Tuning a nanobody against a Parcubacteria four-helix bundle

An aspartate on the target's last helix, with leucines lying close by on either side, marks the site: a negative charge on an otherwise rather greasy stretch. The target is a four-helix bundle protein from the Parcubacteria group, possibly one domain of it, and the binder is a nanobody, numbered sequentially along its chain. All structures and binding effects here are model predictions, and experiments might tell a different story.

Target sequence: MVETKRKILNFTDLIAYKSSHSLVLKVYEFSKKFPADERFALTNQIRRAAISITSNIAEGFSRQTSNDKSHFYCMAKGSLTELESQLLISKDLGYLNITDHSSLGDLLKDTARLISGLIRSANNR

Starting nanobody: DVQLQESGGGLVQAGGSLRLSCAASGSTDSLIIRGWWRQAPGKEREFVARIHLGGFTKLADSVKGRFTISIDSAENTLALQMNRLKPEDTAVYYCFAEDVRGYWGQGTQVTVSS

Folding the sequences together gives this model.
Amino acid sequence: MVETKRKILNFTDLIAYKSSHSLVLKVYEFSKKFPADERFALTNQIRRAAISITSNIAEGFSRQTSNDKSHFYCMAKGSLTELESQLLISKDLGYLNITDHSSLGDLLKDTARLISGLIRSANNR
Amino acid sequence: DVQLQESGGGLVQAGGSLRLSCAASGSTDSLIIRGWWRQAPGKEREFVARIHLGGFTKLADSVKGRFTISIDSAENTLALQMNRLKPEDTAVYYCFAEDVRGYWGQGTQVTVSS
Repeated sequence: MVETKRKILNFTDLIAYKSSHSLVLKVYEFSKKFPADERFALTNQIRRAAISITSNIAEGFSRQTSNDKSHFYCMAKGSLTELESQLLISKDLGYLNITDHSSLGDLLKDTARLISGLIRSANNR
Repeated sequence: DVQLQESGGGLVQAGGSLRLSCAASGSTDSLIIRGWWRQAPGKEREFVARIHLGGFTKLADSVKGRFTISIDSAENTLALQMNRLKPEDTAVYYCFAEDVRGYWGQGTQVTVSS
């Protein structure tokens, strides 16, 4: 395989996916430190929301029609907004410090811009 | 596994310019964030600038308008252009890269004289 021949072959080649995947892994890393009594509450919910971002990008990539692609990419953006809310809660509860929350917030903004780009691309087919 | 090597540090008079470079080698395909932090004597390491794989940048307020961050993907090299340098910019500058794990360079000294 040579990167110069084809730019996007799999959903894993999408910058939006790469950014979202990094975000998922960071959510797992930080949520390991959450109190044990959150295991079936905030910890579960935040990890589920994060995984939904990457899952919906992958699904949208595999769909053939503009409407189907746009639908799944919009769902990915919805899950990203849900994660944003949960990270704010995590900060305010003291589970996530201000520096880490700010860093994750920056990555969220960048990822949101990339997903919006996928939505626009799907709608312009 | 990523190795980072900074270059371009040195001594410069206030008002002058320097360009720092950071060559990345190893498993760099998974890197999402690259950036620069600095540490002055007796102070904590502080954020300077970062760039996302998609090209989005963020700079610390203290360097906005003076510093520019960029990446040359063909050379796998991160750069920090530092203009209108001030004595308070004196620090060891560290290259930083991240996927989930953070990777740090060894640092390069920047000294800005009055």

The nanobody lies across two helices, one carrying target residues I15 to K26 and the other D106 to L114, including that aspartate, D110. Each step mutates the template, meaning the best design so far, and is judged against it. Mutations are always in the binder.

Step 1. H52N changes a CDR2 histidine that hydrogen-bonds to target S19 and rests against D110, while D99Q changes a CDR3 aspartate that only grazes target S22 and K26. Together they are predicted to impair binding severely. No reliable binding mode emerges. Asparagine may be too short to link the two helices as histidine does, though this pair alone cannot assign blame.

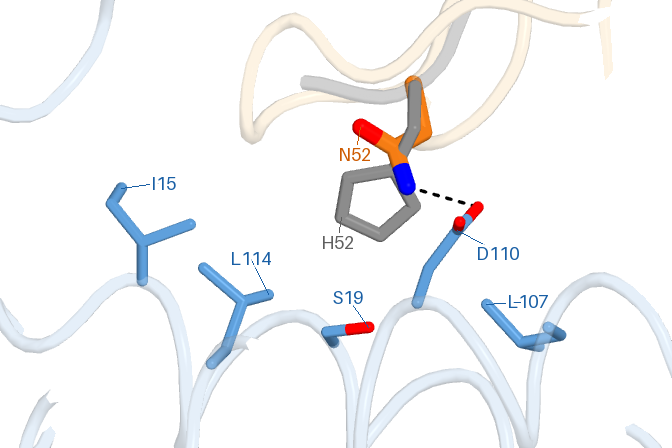
H52N near target I15, S19, L107, D110 and L114, with the old side chain gray, the new one orange and target residues blue, as in all the close-ups. Throughout, dashed lines are the polar contacts of just the one model drawn; a bond that most other predictions lack is treated as absent in the text.

Step 2. I32E puts a carboxylate in CDR1, where isoleucine leans on target K18. The variant is predicted to bind much more weakly. It cannot be placed with confidence. A nearby lysine might seem to invite an acid, but the position probably needs nonpolar contact, and burying a charge is costly.

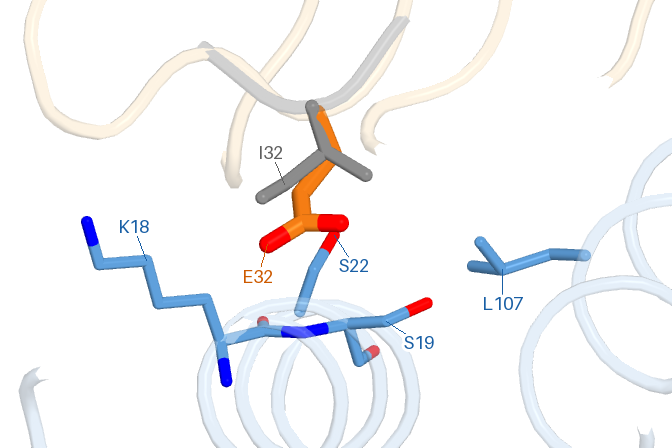
I32E, laid onto the template's pose, with target K18, S19, S22 and L107.

Step 3. K58D in CDR2 and E98Y in CDR3 replace the salt-bridge partners of target D106 and K26, respectively. Predicted binding is far weaker. The model finds no convincing complex, plausibly because two ion pairs vanish at once and D58 would face another acid. Their separate costs are unknown.

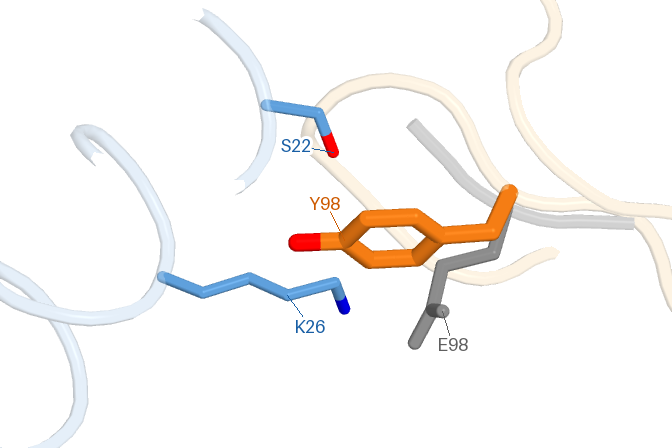
E98Y, laid onto the template's pose, with target S22 and K26.

Step 4. D99Q now comes alone, replacing the aspartate that skims target S22 and K26. Predicted binding is essentially unchanged, so the template stays. Q99 lies against S22 and makes backbone hydrogen bonds with S22 and K26, without evident benefit. Its harmlessness points to H52N as the likelier culprit in step 1.

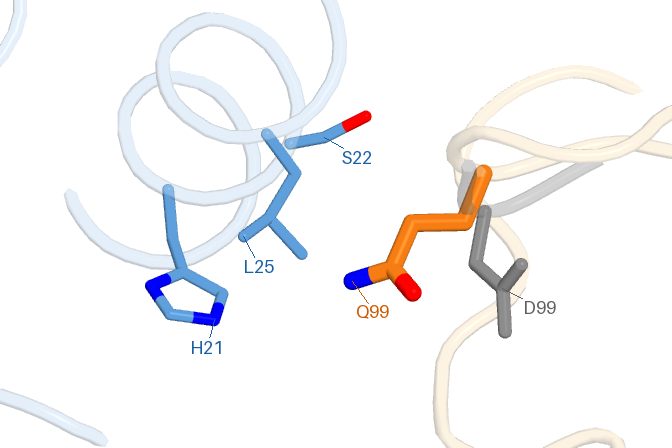
D99Q with target H21, S22 and L25.

Step 5. G54A and G102R give side chains to two glycines, the first in CDR2 just brushing target I15, the second in CDR3 with no lasting contact. The pair is predicted to improve binding and is carried forward. The pose shifts: A54 meets target L114, R102 lightly touches S103, and binder V100 reaches E29. The added methyl may cover some hydrophobic surface, and losing glycines may steady the loops, but neither mutation can claim the gain alone.

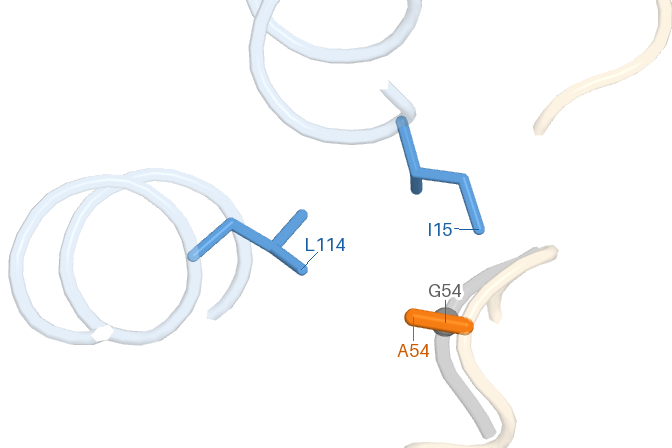
G54A with target I15 and L114.

Step 6. D29E and I32N alter CDR1, where D29 has no regular partner and I32 now contacts target K18 and S22. F56W enlarges the CDR2 phenylalanine lying over target D110, R113 and L114. This combination is predicted to impair binding heavily. No trustworthy pose remains. A polar residue at 32 would echo step 2, although the bulkier tryptophan could also be responsible.

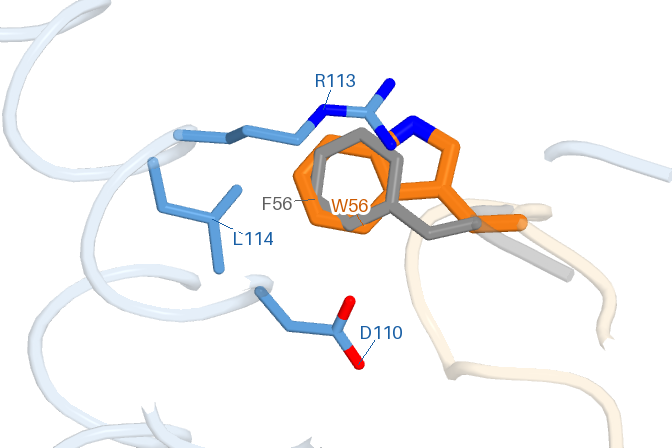
F56W with target D110, R113 and L114.

Step 7. I32V, I33V and V100A trim three nonpolar side chains. I32 contacts target K18 and S22, I33 grazes L107 and D110, and V100 sits against L25 and E29. The trimmed design is predicted to bind more tightly and becomes the template. V32 now meets S19 and S22, V33 just reaches L107, and A100 keeps L25. Elsewhere, the binder's framework W37 gains contact with target T99, R50 with D106, and L53 with I15. Smaller side chains may collectively let the nanobody settle closer.

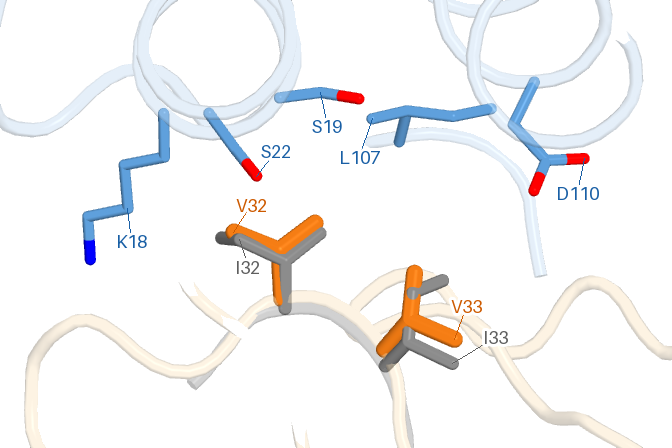
I32V and I33V with target K18, S19, S22, L107 and D110.

Step 8. F56L removes the ring covering target D110, R113 and L114, and A100V restores valine beside L25. Weaker binding is predicted. L56 keeps D110 and R113 but loses L114, while V100 regains E29. The lost hydrophobic contact is a reasonable suspect, though undoing part of the previous trimming may also count.

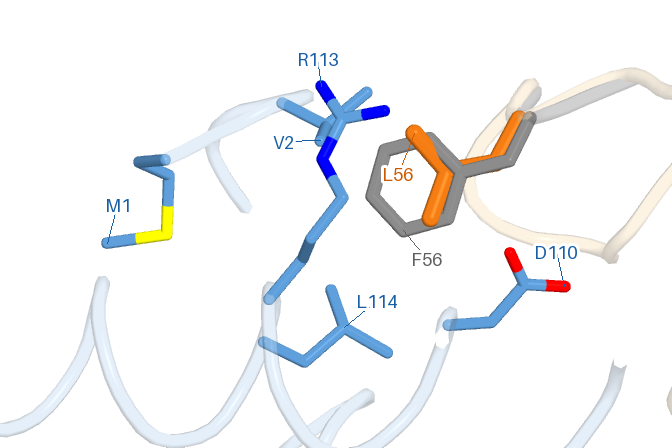
F56L with target M1, V2, D110, R113 and L114.

Step 9. F56L, at the same patch, is combined with A100P next to target L25 and with R102Q, which replaces an arginine now hydrogen-bonded to target S103. These three are predicted to impair binding. L56 again misses L114, P100 contacts L25 and K26, and Q102 finds no steady partner. Binder D99 loses its backbone hydrogen bonds with S22 and K26, and W37 leaves T99. Proline may distort CDR3, adding to any cost at 56.

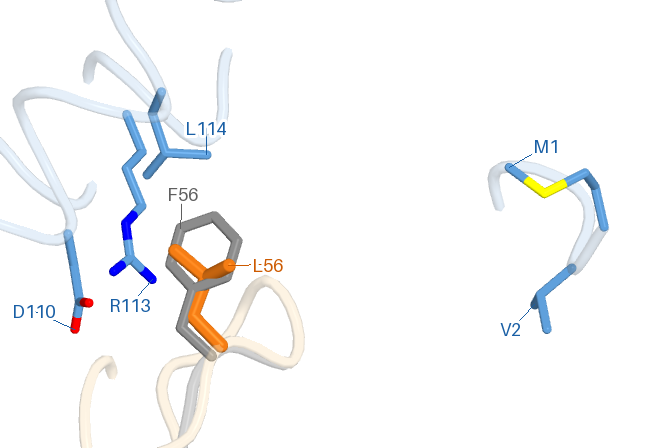
F56L in the triple mutant, with target M1, V2, D110, R113 and L114.

Step 10. R50N replaces the CDR2 arginine that lies along target D106 and forms a salt bridge with D110. The variant is predicted to bind far more weakly. N50 makes no persistent contact, and the disturbance spreads: W37 parts from target T99, E98 and D99 lose contacts with K26, and binder R102 comes near that like-charged lysine. The arginine's reach and charge appear to hold the whole binder in register.

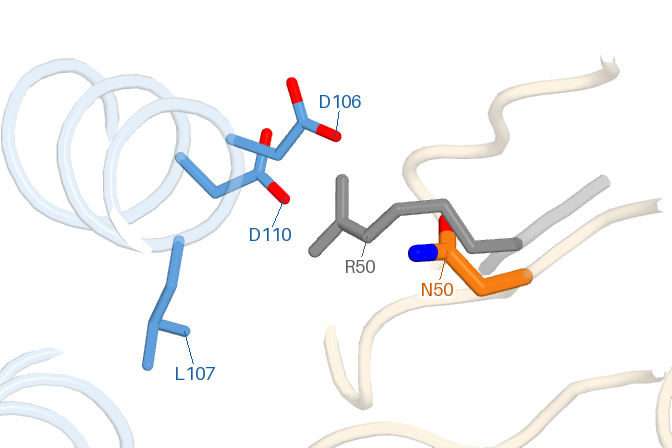
R50N with target D106, L107 and D110.

Step 11. G55F adds a ring at a CDR2 glycine that has no consistent target contact. A large loss of binding is predicted. The model offers no dependable pose, and lost contacts cannot explain why. Glycine may permit a turn geometry that positions binder H52 and F56, or the ring may simply not fit.

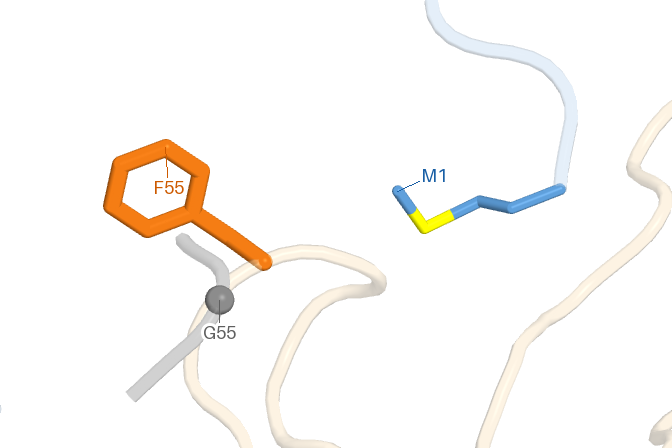
G55F with target M1.

Step 12. L53S replaces the leucine against target I15, K58L the lysine paired with D106, and D99E the aspartate making backbone hydrogen bonds with S22 and K26. The set is predicted to impair binding greatly. S53 and L58 hardly reach their former partners, while E99 keeps the S22 bond and binder A100 takes up the one to K26. The hydrophobic contact and salt bridge lost from CDR2 seem the likeliest causes.

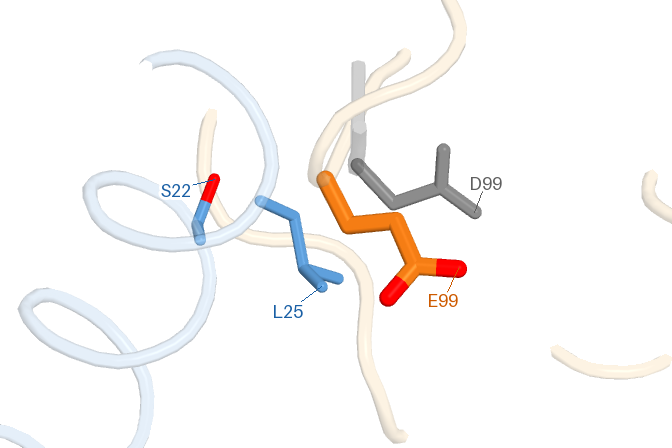
D99E with target S22 and L25.

Step 13. F56N, on its own, puts a small amide where the ring covers target D110, R113 and L114. It is predicted to bind more weakly. N56 hydrogen-bonds to D110 but gives up the other two, and the R50 contact with target D106 and the D99 bond with K26 also go. One hydrogen bond apparently cannot replace a broad nonpolar face, consistent with both leucine variants losing L114.

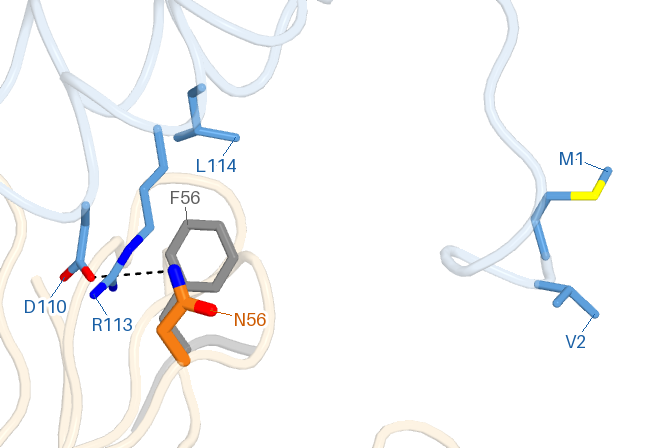
F56N with target M1, V2, D110, R113 and L114.

Step 14. D99Q is tried on the current template, where the aspartate makes backbone hydrogen bonds with target S22 and K26. Here it is predicted to improve binding, and it is kept. Q99 retains the S22 bond and lies against both S22 and L25. The L25 contact was absent in step 4, so the intervening mutations may have brought that leucine within reach of the longer, neutral side chain.

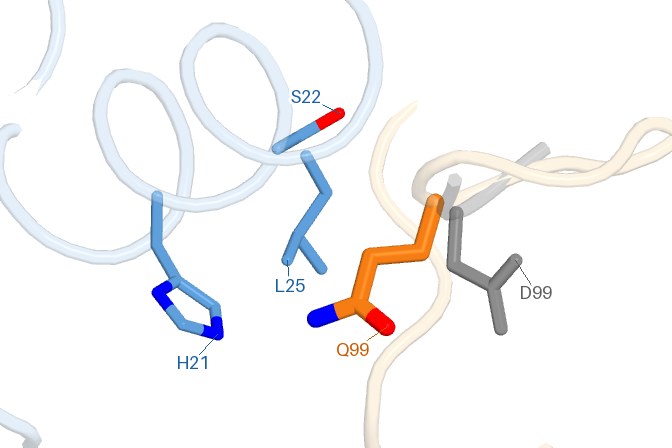
D99Q on the later template, with target H21, S22 and L25.

Step 15. H52R puts arginine in place of the histidine that bonds to target S19 and touches D110. Predicted binding drops sharply. No credible complex forms, despite the nearby acid. Binder R50 already pairs with D110, and the gap between the helices probably suits histidine's size and shape better than either arginine or the asparagine of step 1.

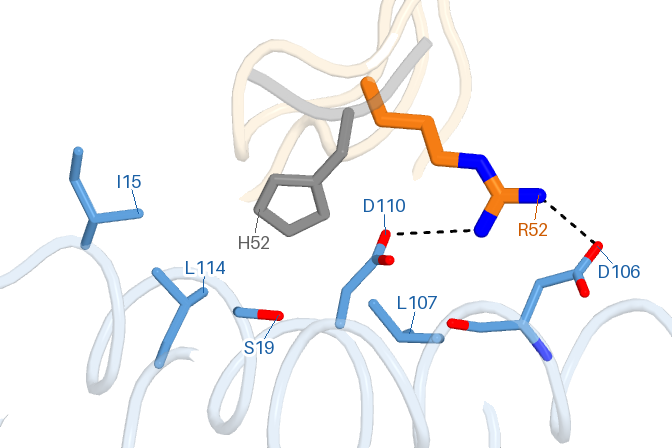
H52R with target I15, S19, D106, L107, D110 and L114.

Step 16. V33M lengthens a residue that grazes target L107, R50K changes the arginine contacting D106 and bridging to D110, and L53F enlarges the leucine on I15. The result is predicted to bind more weakly. M33 brushes L107 and D110, F53 spreads over I15, K18 and S19, and CDR1 gains backbone hydrogen bonds and side-chain contact with K18. However, K50 pairs with D106 instead of D110, and W37 loses target T99. The new contacts may not repay those losses, though no mutation is isolated.

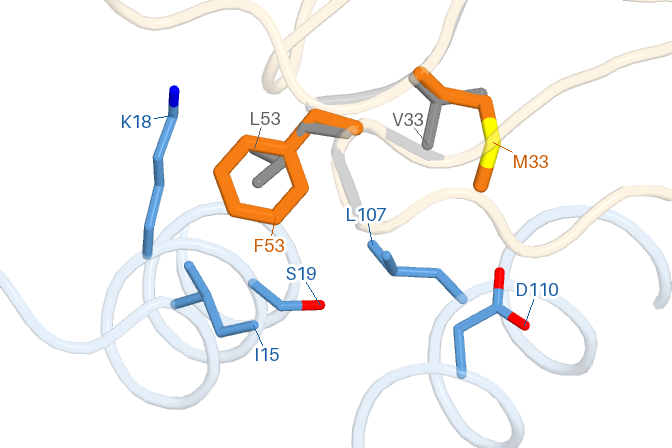
L53F and V33M with target I15, K18, S19, L107 and D110.

The best design is the template from step 14, carrying I32V, I33V, G54A, D99Q, V100A and G102R. It is predicted to bind far more tightly than the start, with a confidently modelled interface.

Final nanobody: DVQLQESGGGLVQAGGSLRLSCAASGSTDSLVVRGWWRQAPGKEREFVARIHLAGFTKLADSVKGRFTISIDSAENTLALQMNRLKPEDTAVYYCFAEQARRYWGQGTQVTVSS

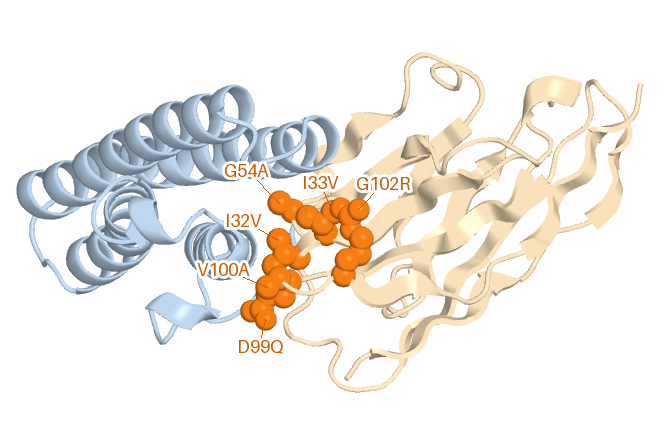
The final complex, with the target pale blue, the binder pale orange and side chains that differ from the start as orange spheres.

Against this target, the predictions favor a CDR2 that answers the acidic helix: arginine at 50 for target D110, lysine at 58 for D106, histidine at 52 spanning S19 and D110, and phenylalanine at 56 covering D110, R113 and L114. Leucine at 53 covers target I15, glycine suits 55, and framework W37 rests on T99. On the other helix, they favor binder E98 paired with K26, glutamine at 99 along S22 and L25, and small nonpolar residues at 32 and 100. The evidence is clearest for 50, 52, 55, 56 and 99, which were each mutated alone, and for keeping an acid out of 32. The binder's R102 is less certain, since it ends up near the like charge of target K26. The predictions argue against polar residues at 32, bulk at 55, and trading the existing salt bridges or aromatic cover for new contacts elsewhere.